Mutating a nanobody against bacterial acylphosphatase

The target was a bacterial acylphosphatase: MPCLHVIVHGRVQGVGFRYFARHEARQRRLTGWVRNRPDGTVEAAARGSAPDLEHWIAALRSGPPAARVDRIERDEREIAGADDEFAIVD

The starting nanobody, numbered sequentially along its chain, was: ELQLVESGGGLVQAGGSLTVSCAASGFTSGIYVEGWSRQAPGKERELVAYINYDGSIFYEDTVKGRFTISRDNAKNTLYLQMNSLKPEDTAMYYCARKRYGVNSEPYWGQGTQVTVSG

Predicted structure:
Amino acid sequence: MPCLHVIVHGRVQGVGFRYFARHEARQRRLTGWVRNRPDGTVEAAARGSAPDLEHWIAALRSGPPAARVDRIERDEREIAGADDEFAIVD
Amino acid sequence: ELQLVESGGGLVQAGGSLTVSCAASGFTSGIYVEGWSRQAPGKERELVAYINYDGSIFYEDTVKGRFTISRDNAKNTLYLQMNSLKPEDTAMYYCARKRYGVNSEPYWGQGTQVTVSG
């Protein structure tokens, strides 16, 4: 199954975004992780079927109520930890 | 047209309880995520809690176990029950609503003031 690496830009830290991303990923049985980066972005890696990954990315664009998502960078590649149950990491 | 109206704020003693509500009107049918944020004087607005479209709930750590978020779909109203209030909970409380699955700006209410005296 494909693996995506994503960087989410916008007002995405301090707004419950990592919890939102994990929730949406687990609903779609995606494996992987999500974390805050020091530059104010949110970074994630996810593995699953291509349709589920697309639905997950679409959900991330809306985000939790207080978030503003300006853009999502995405790239298909293998990333360490992408096969683990989806979790918030440091 | 599109309105979120918060109410129920007021002055309460530390250790007390208060419920604030947010009535939504003018929104099209659809799937929404909804939540509460607060802003104390001189501080940035911070997340308190939100409900996802499927009913799952997130609480910020500082309110978990003391605050309960809920929704009455028939009244299109979001609630925040606040128990064991502390002076640190003093803030303007805002509700926010956003369409799920669409990249859009959130709708914000005007806020309701909660003041907790020690």
């Amino acid at each position: 199954m494909p693996c995506l690496h994503v960087i989410v830009h916008g007002r995405v830290q301090g707004v419950g975004f990592r919890y939102f991303a994990r929730h949406e990923a687990r609903q779609r049985r995606l494996t992987g992780w999500v974390r805050n980066r020091p530059d104010g972005t949110v970074e994630a890696a996810a593995r699953g079927s291509a349709p589920d990954l697309e639905h997950w990315i679409a959900a991330l664009r809306s985000g939790p109520p207080a978030a503003r998502v300006d853009r999502i960078e995405r790239d298909e590649r293998e990333i360490a930890g992408a096969d683990d149950e989806f979790a918030i990491v440091d | 047209e599109l309105q979120l109206v918060e109410s129920g704020g007021g002055l309460v003693q530390a250790g007390g309880s208060l419920t604030v509500s947010c009535a939504a009107s003018g929104f099209t049918s659809g799937i929404y995520v909804e939540g509460w944020s607060r802003q104390a004087p001189g501080k940035e607005r911070e997340l308190v809690a939100y409900i996802n479209y499927d009913g799952s709930i997130f609480y910020e750590d500082t309110v978990k176990g003391r605050f309960t978020i809920s929704r009455d779909n028939a009244k299109n109203t979001l609630y925040l029950q606040m128990n064991s209030l502390k002076p640190e909970d003093t803030a303007m409380y805002y509700c926010a609503r956003k369409r799920y699955g669409v990249n859009s700006e959130p709708y914000w209410g005007q806020g309701t003031q909660v003041t907790v005296s020690g």

All structures and effects on binding here came from computer prediction, not laboratory measurement.

Consider the first trial, F58L+Y100I. Binder Phe58 had rested on target Tyr19, while binder Tyr100 lay against Phe20 and Ala59 and hydrogen-bonded to Glu24. Predicted affinity was lowered relative to the template, meaning the best design so far. No reliable pose emerged, though losing aromatic surface may have been the cost.

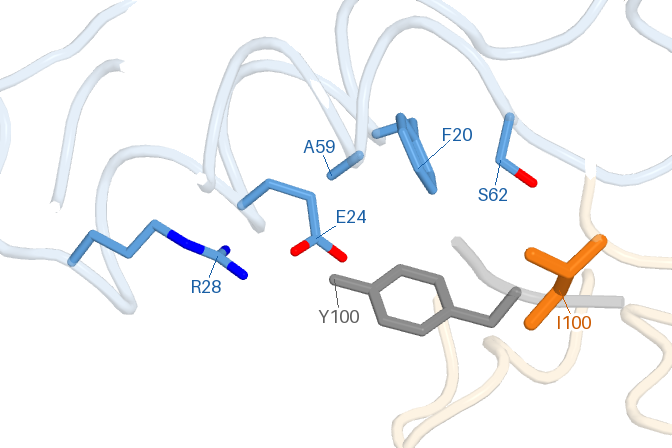
Y100I is shown with the old side chain gray, the new one orange, and target Phe20, Glu24 and Ala59 blue. Each close-up shows one of several predicted models, with close polar atoms joined by dashes; the text follows the consensus of the predictions, so the two can differ.

The second trial, G35A+Y100R+V102P, replaced that tyrosine again, along with residues that grazed target Pro65 and Ser62. The modelled complex appeared less stable. Ala35 settled on target Pro65, but Arg100 and Pro102 only brushed the surface, suggesting that nothing made up for the tyrosine's packing.

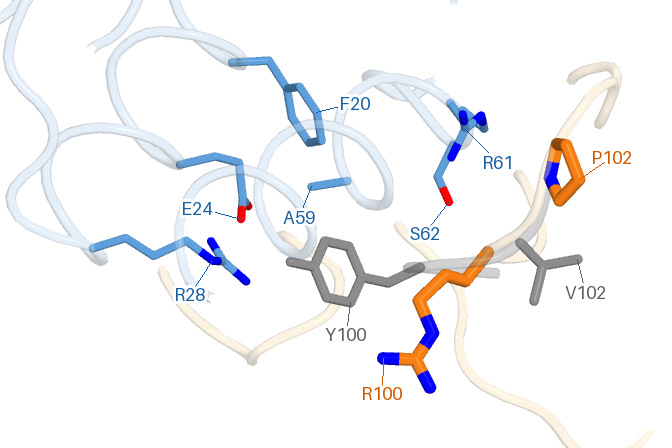
Y100R and V102P are shown near target Phe20, Glu24, Arg61 and Ser62.

Next, N52Y+Y53N+E105Y changed Asn52, which touched target Phe20, Tyr53, which bonded to target Glu24, and Glu105, which formed a salt bridge with target Arg11. The model expected binding to fall. It could not place the binder with confidence, leaving the cause open.

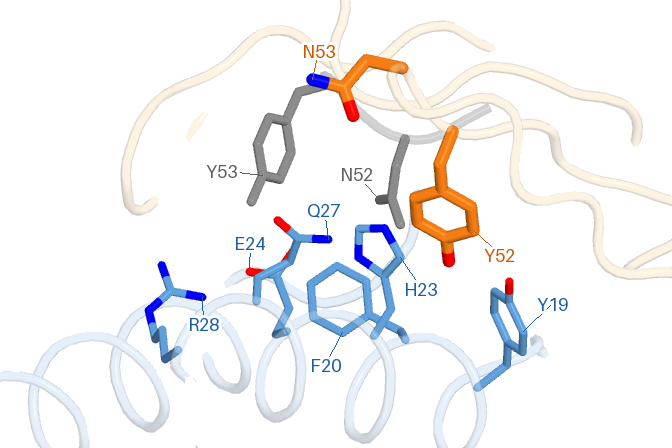
N52Y and Y53N are shown beside target Phe20, His23 and Glu24.

Y50V+F58S+K98L+E105Y revisited positions 58 and 105 and replaced side chains that hydrogen-bonded to the target's backbone: Tyr50 at Gly16 and Phe20, and Lys98 at Ser62, Pro64 and Ala67. The nanobody became a much weaker predicted binder, with no dependable pose. Valine and leucine side chains cannot make those bonds, which probably contributed.

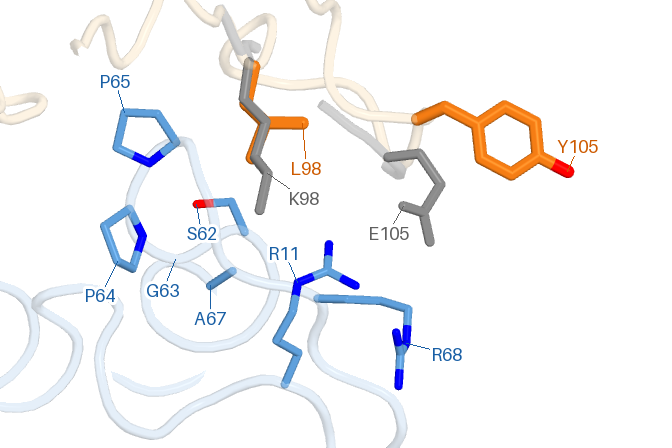
K98L and E105Y are laid onto the template's pose, near target Arg11, Ser62, Pro64 and Ala67.

Now consider D54S+S56G+Y100I. Besides Tyr100, it replaced Asp54 and Ser56, both bonded to target His23, with Asp54 also reaching Gln27. Computed affinity dropped. Neither Ser54 nor Gly56 kept a lasting contact, and Ile100 leaned on target Ser62. The binder seemed to have lost some polar grip on the helix.

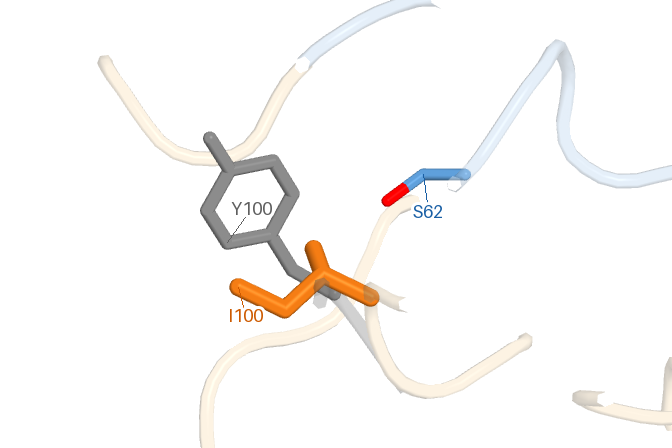
Y100I is shown by target Ser62, with the old binder laid onto the new pose.

In E34F+Y53Q+I57M+P106L, the old Glu34 and Pro106 had skimmed target Pro65, Tyr53 had bonded to target Glu24, and Ile57's backbone to target Tyr19. The predicted complex appeared far less stable. Without a trustworthy pose, contacts offered no explanation.

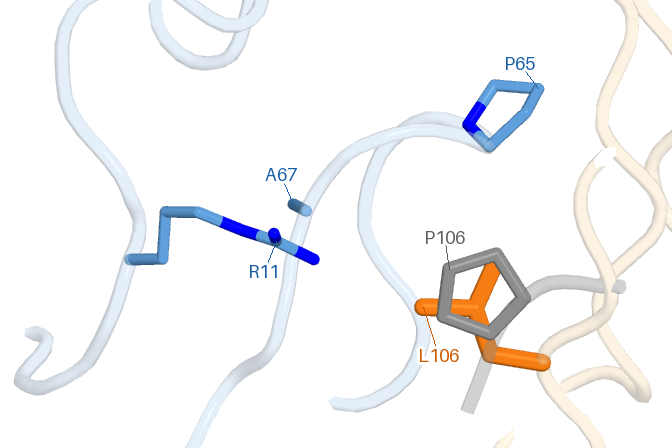
P106L is shown with target Arg11, Pro65 and Ala67.

N52T+K98L+G101N altered the residue beside target Phe20, the lysine holding the target's loop, and a glycine whose backbone bonded to target Ser62. Binding was expected to fall sharply, and the pose was uncertain. Losing the lysine's amino group, a good partner for backbone carbonyls, was again a plausible cause.

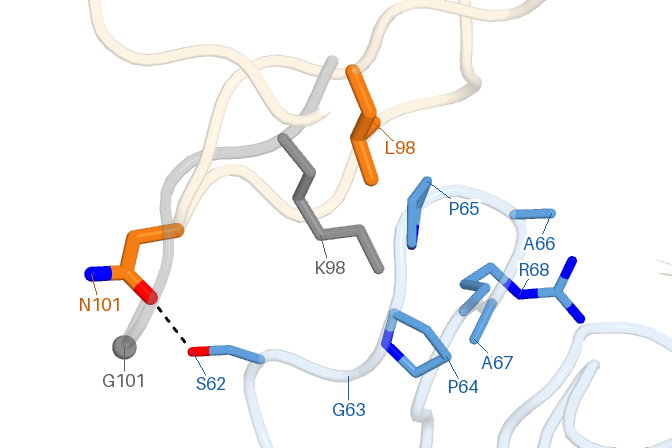
K98L and G101N are shown along target Ser62 through Arg68.

G35W+Y53D+I57A+N103M changed residues that met target Pro65, Glu24, Tyr19 and the Val69 backbone, respectively. The nanobody became a far weaker binder in the prediction and found no convincing placement. Tryptophan may have crowded the glycine's site, and aspartate may have repelled target Glu24. The starting design remained the template.

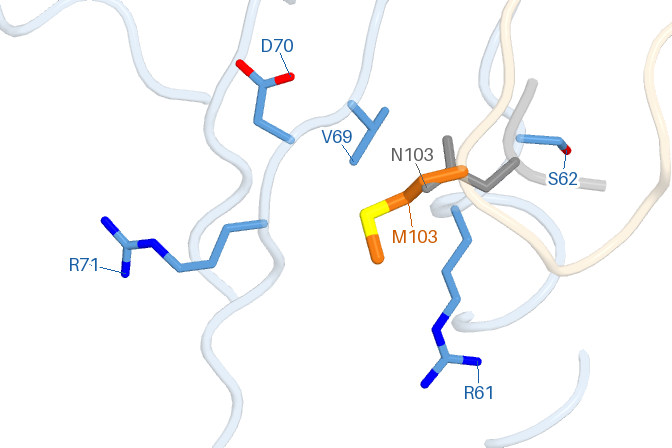
N103M is shown near target Arg61, Val69 and Asp70.

Take S56N+I57T+V102Y+S104Y. Ser56 and Ile57 had bonded to target His23 and Tyr19, Val102 had grazed target Ser62, and Ser104 had no regular partner. Predicted affinity was raised, and this became the template. Tyr102 spread across target Arg61 and the strand from Val69 to Ile72, whereas Tyr104 hardly engaged. Asn56 bonded to target His23, Glu24 and Gln27, Thr57's backbone to His23, and binder Tyr50 to Glu24. The broad ring at 102 and the longer amide at 56 probably reached surfaces that valine and serine could not.

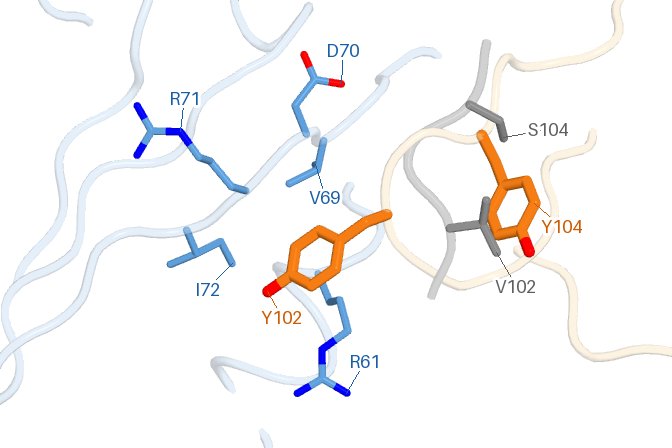
V102Y and S104Y are shown with target Arg61 and Val69 through Ile72, the old binder laid onto the new pose.

Then came N103G+E105S. Asn103 had bonded to target Val69 and Asp70, and Glu105 had formed salt bridges with target Arg11 and Arg68. The modelled complex appeared more stable, and both mutations were carried forward. Gly103 kept the backbone bond to target Val69, Ser105 only brushed target Arg68, and binder Lys98 gained packing on Pro65. Glycine may have eased the loop's fit, but the contacts did not explain a gain despite lost salt bridges.

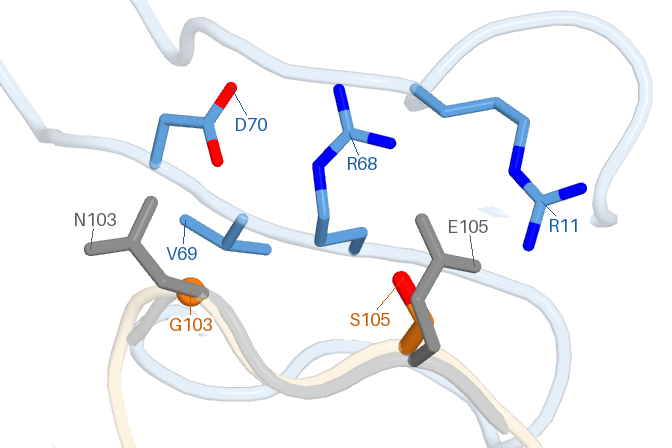
N103G and E105S are shown with target Arg11, Arg68, Val69 and Asp70.

N52F+Y53F+D54S replaced Asn52, against target Phe20 and Glu24, Tyr53, on target Ala58 and Ala59, and Asp54, paired with target Arg28 but close to the like-charged Glu24. The model expected binding to fall steeply. Phe52 met target Tyr19, Phe20 and His23, and Ser54 bonded to His23, but the binder shifted and Phe53 lost contact. The added bulk may have displaced a better arrangement.

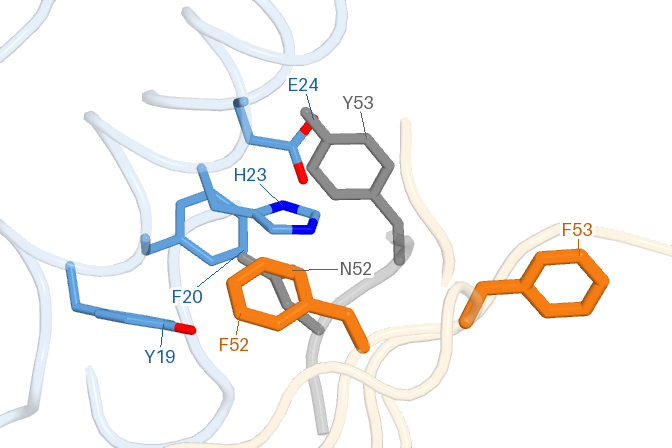
N52F and Y53F are shown with target Tyr19, Phe20 and His23, the old binder laid onto the new pose.

V33L+K98I changed residues that both rested on target Pro65, with the lysine also bonding to the surrounding backbone. The nanobody became a much weaker predicted binder, lacking a credible pose. Every replacement of Lys98 had accompanied a large loss, suggesting that its bonds mattered, although it was never changed alone.

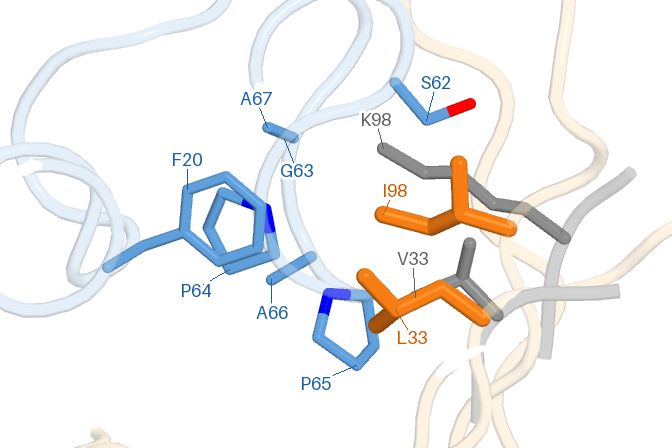
V33L and K98I are laid onto the template's pose, near target Phe20 and Ser62 through Ala67.

Consider E34M+N52T+N56S+Y102V. Glu34 had skimmed target Pro65, both asparagines had bonded to target Glu24, and Tyr102 had covered the target's strand. Computed affinity was greatly lowered. Thr52 and Ser56 held no steady partners, and Val102 reached only target Arg61 and Asp70. Smaller side chains apparently loosened both patches together.

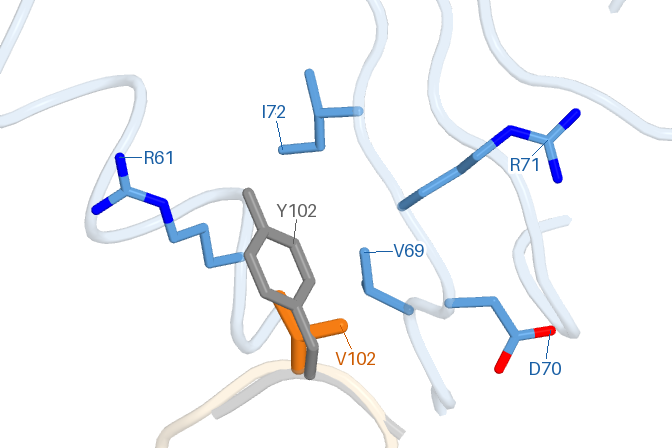
Y102V is shown against target Arg61 and Val69 through Ile72.

F58H+P106Y replaced a ring lying on target Tyr19 and His23 and a proline against target Arg11 and Ala66. The predicted complex appeared far less stable. No pose was reliable, so I can only suggest that histidine was too polar or tyrosine too bulky.

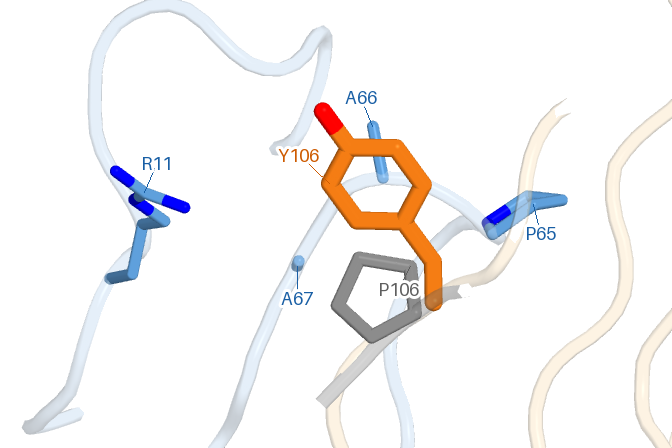
P106Y is shown near target Arg11, Pro65 and Ala66.

N56S+Y102P+G103S changed the residues meeting target Glu24, the strand's surface and the Val69 backbone. Binding was expected to fall a long way. Ser103 preserved the backbone bond, but Ser56 disengaged and Pro102 touched only target Arg61, again pointing to positions 56 and 102.

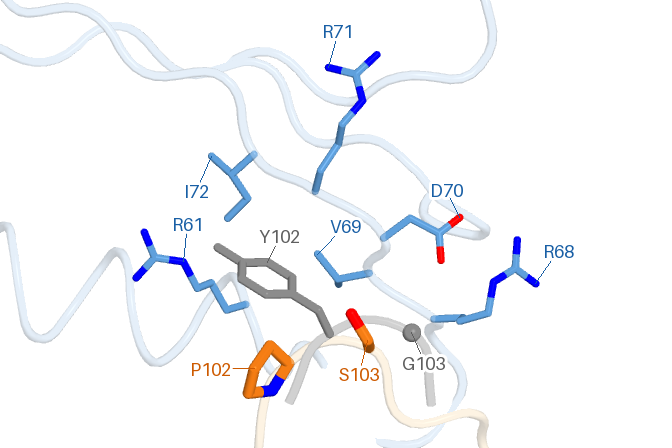
Y102P and G103S are shown with target Arg61 and Arg68 through Ile72.

N52T+N56S+T57I+Y102T replaced the asparagines bonded to target Glu24, the threonine whose backbone met target His23, and the strand-covering tyrosine. The nanobody became a weaker predicted binder. Thr102 reached only target Arg61, Thr52 grazed target Phe20, and Ile57 lost contact. Ser56 bonded to target His23 this time, perhaps softening the loss.

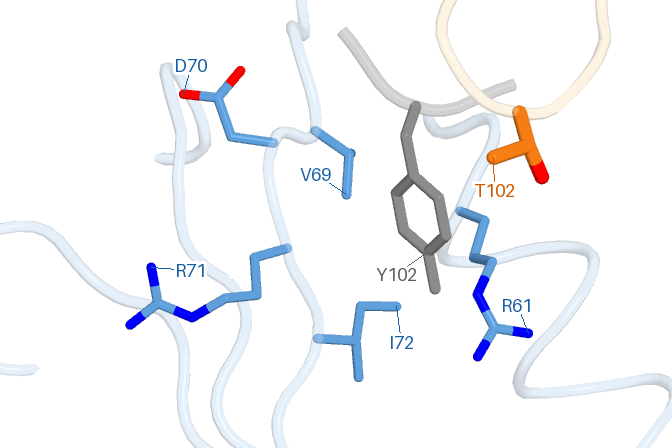
Y102T is shown beside target Arg61 and Val69 through Ile72.

Now take V33I+N52T+T57I. Val33 had touched target Pro65, Asn52 target Phe20 and Glu24, and Thr57 target His23. Predicted affinity was raised, making this the template. Ile33 reached target Phe20 and Pro64 as well as Pro65, Ile57 kept the backbone bond, and Thr52 made little contact. Isoleucine's extra carbon plausibly filled a hydrophobic gap, though no trial isolated it.

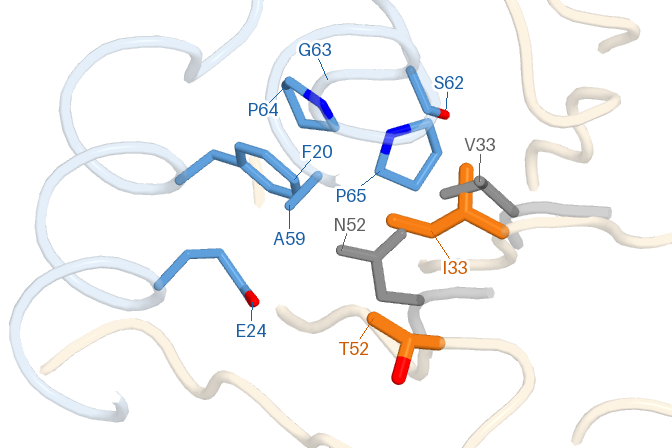
V33I and N52T are shown with target Phe20, Glu24, Pro64 and Pro65.

That design was the best overall, predicted to bind far better than the start and with a confidently modelled interface. It carried V33I+N52T+S56N+V102Y+N103G+S104Y+E105S: ELQLVESGGGLVQAGGSLTVSCAASGFTSGIYIEGWSRQAPGKERELVAYITYDGNIFYEDTVKGRFTISRDNAKNTLYLQMNSLKPEDTAMYYCARKRYGYGYSPYWGQGTQVTVSG

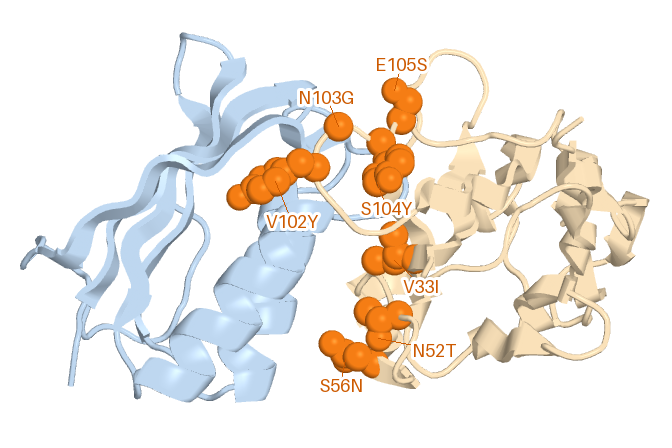
The final complex is shown with the target pale blue, the binder pale orange, and side chains that differ from the start as orange spheres.

So what did this target want? The predictions favored a broad aromatic side chain at binder position 102, covering target Arg61 and the neighboring strand, with Gly103 bonding to that strand's backbone. They favored lysine at 98 for the target loop's carbonyls, and isoleucine at 33 with tyrosine at 50 against target Phe20 and Pro65. Along the target's helix, they favored an amide at binder position 56 for His23 and Glu24, and phenylalanine at 58 for Tyr19 and His23. Binder Tyr100 and Pro106 were also retained, resting on target Ser62 and Ala66.

The predictions disfavored designs with a hydrophobic residue at 98, a small one at 102 or an aromatic ring at 52, while the salt bridges from 105 appeared dispensable. Because the mutations always came in groups, each of these preferences remains an inference.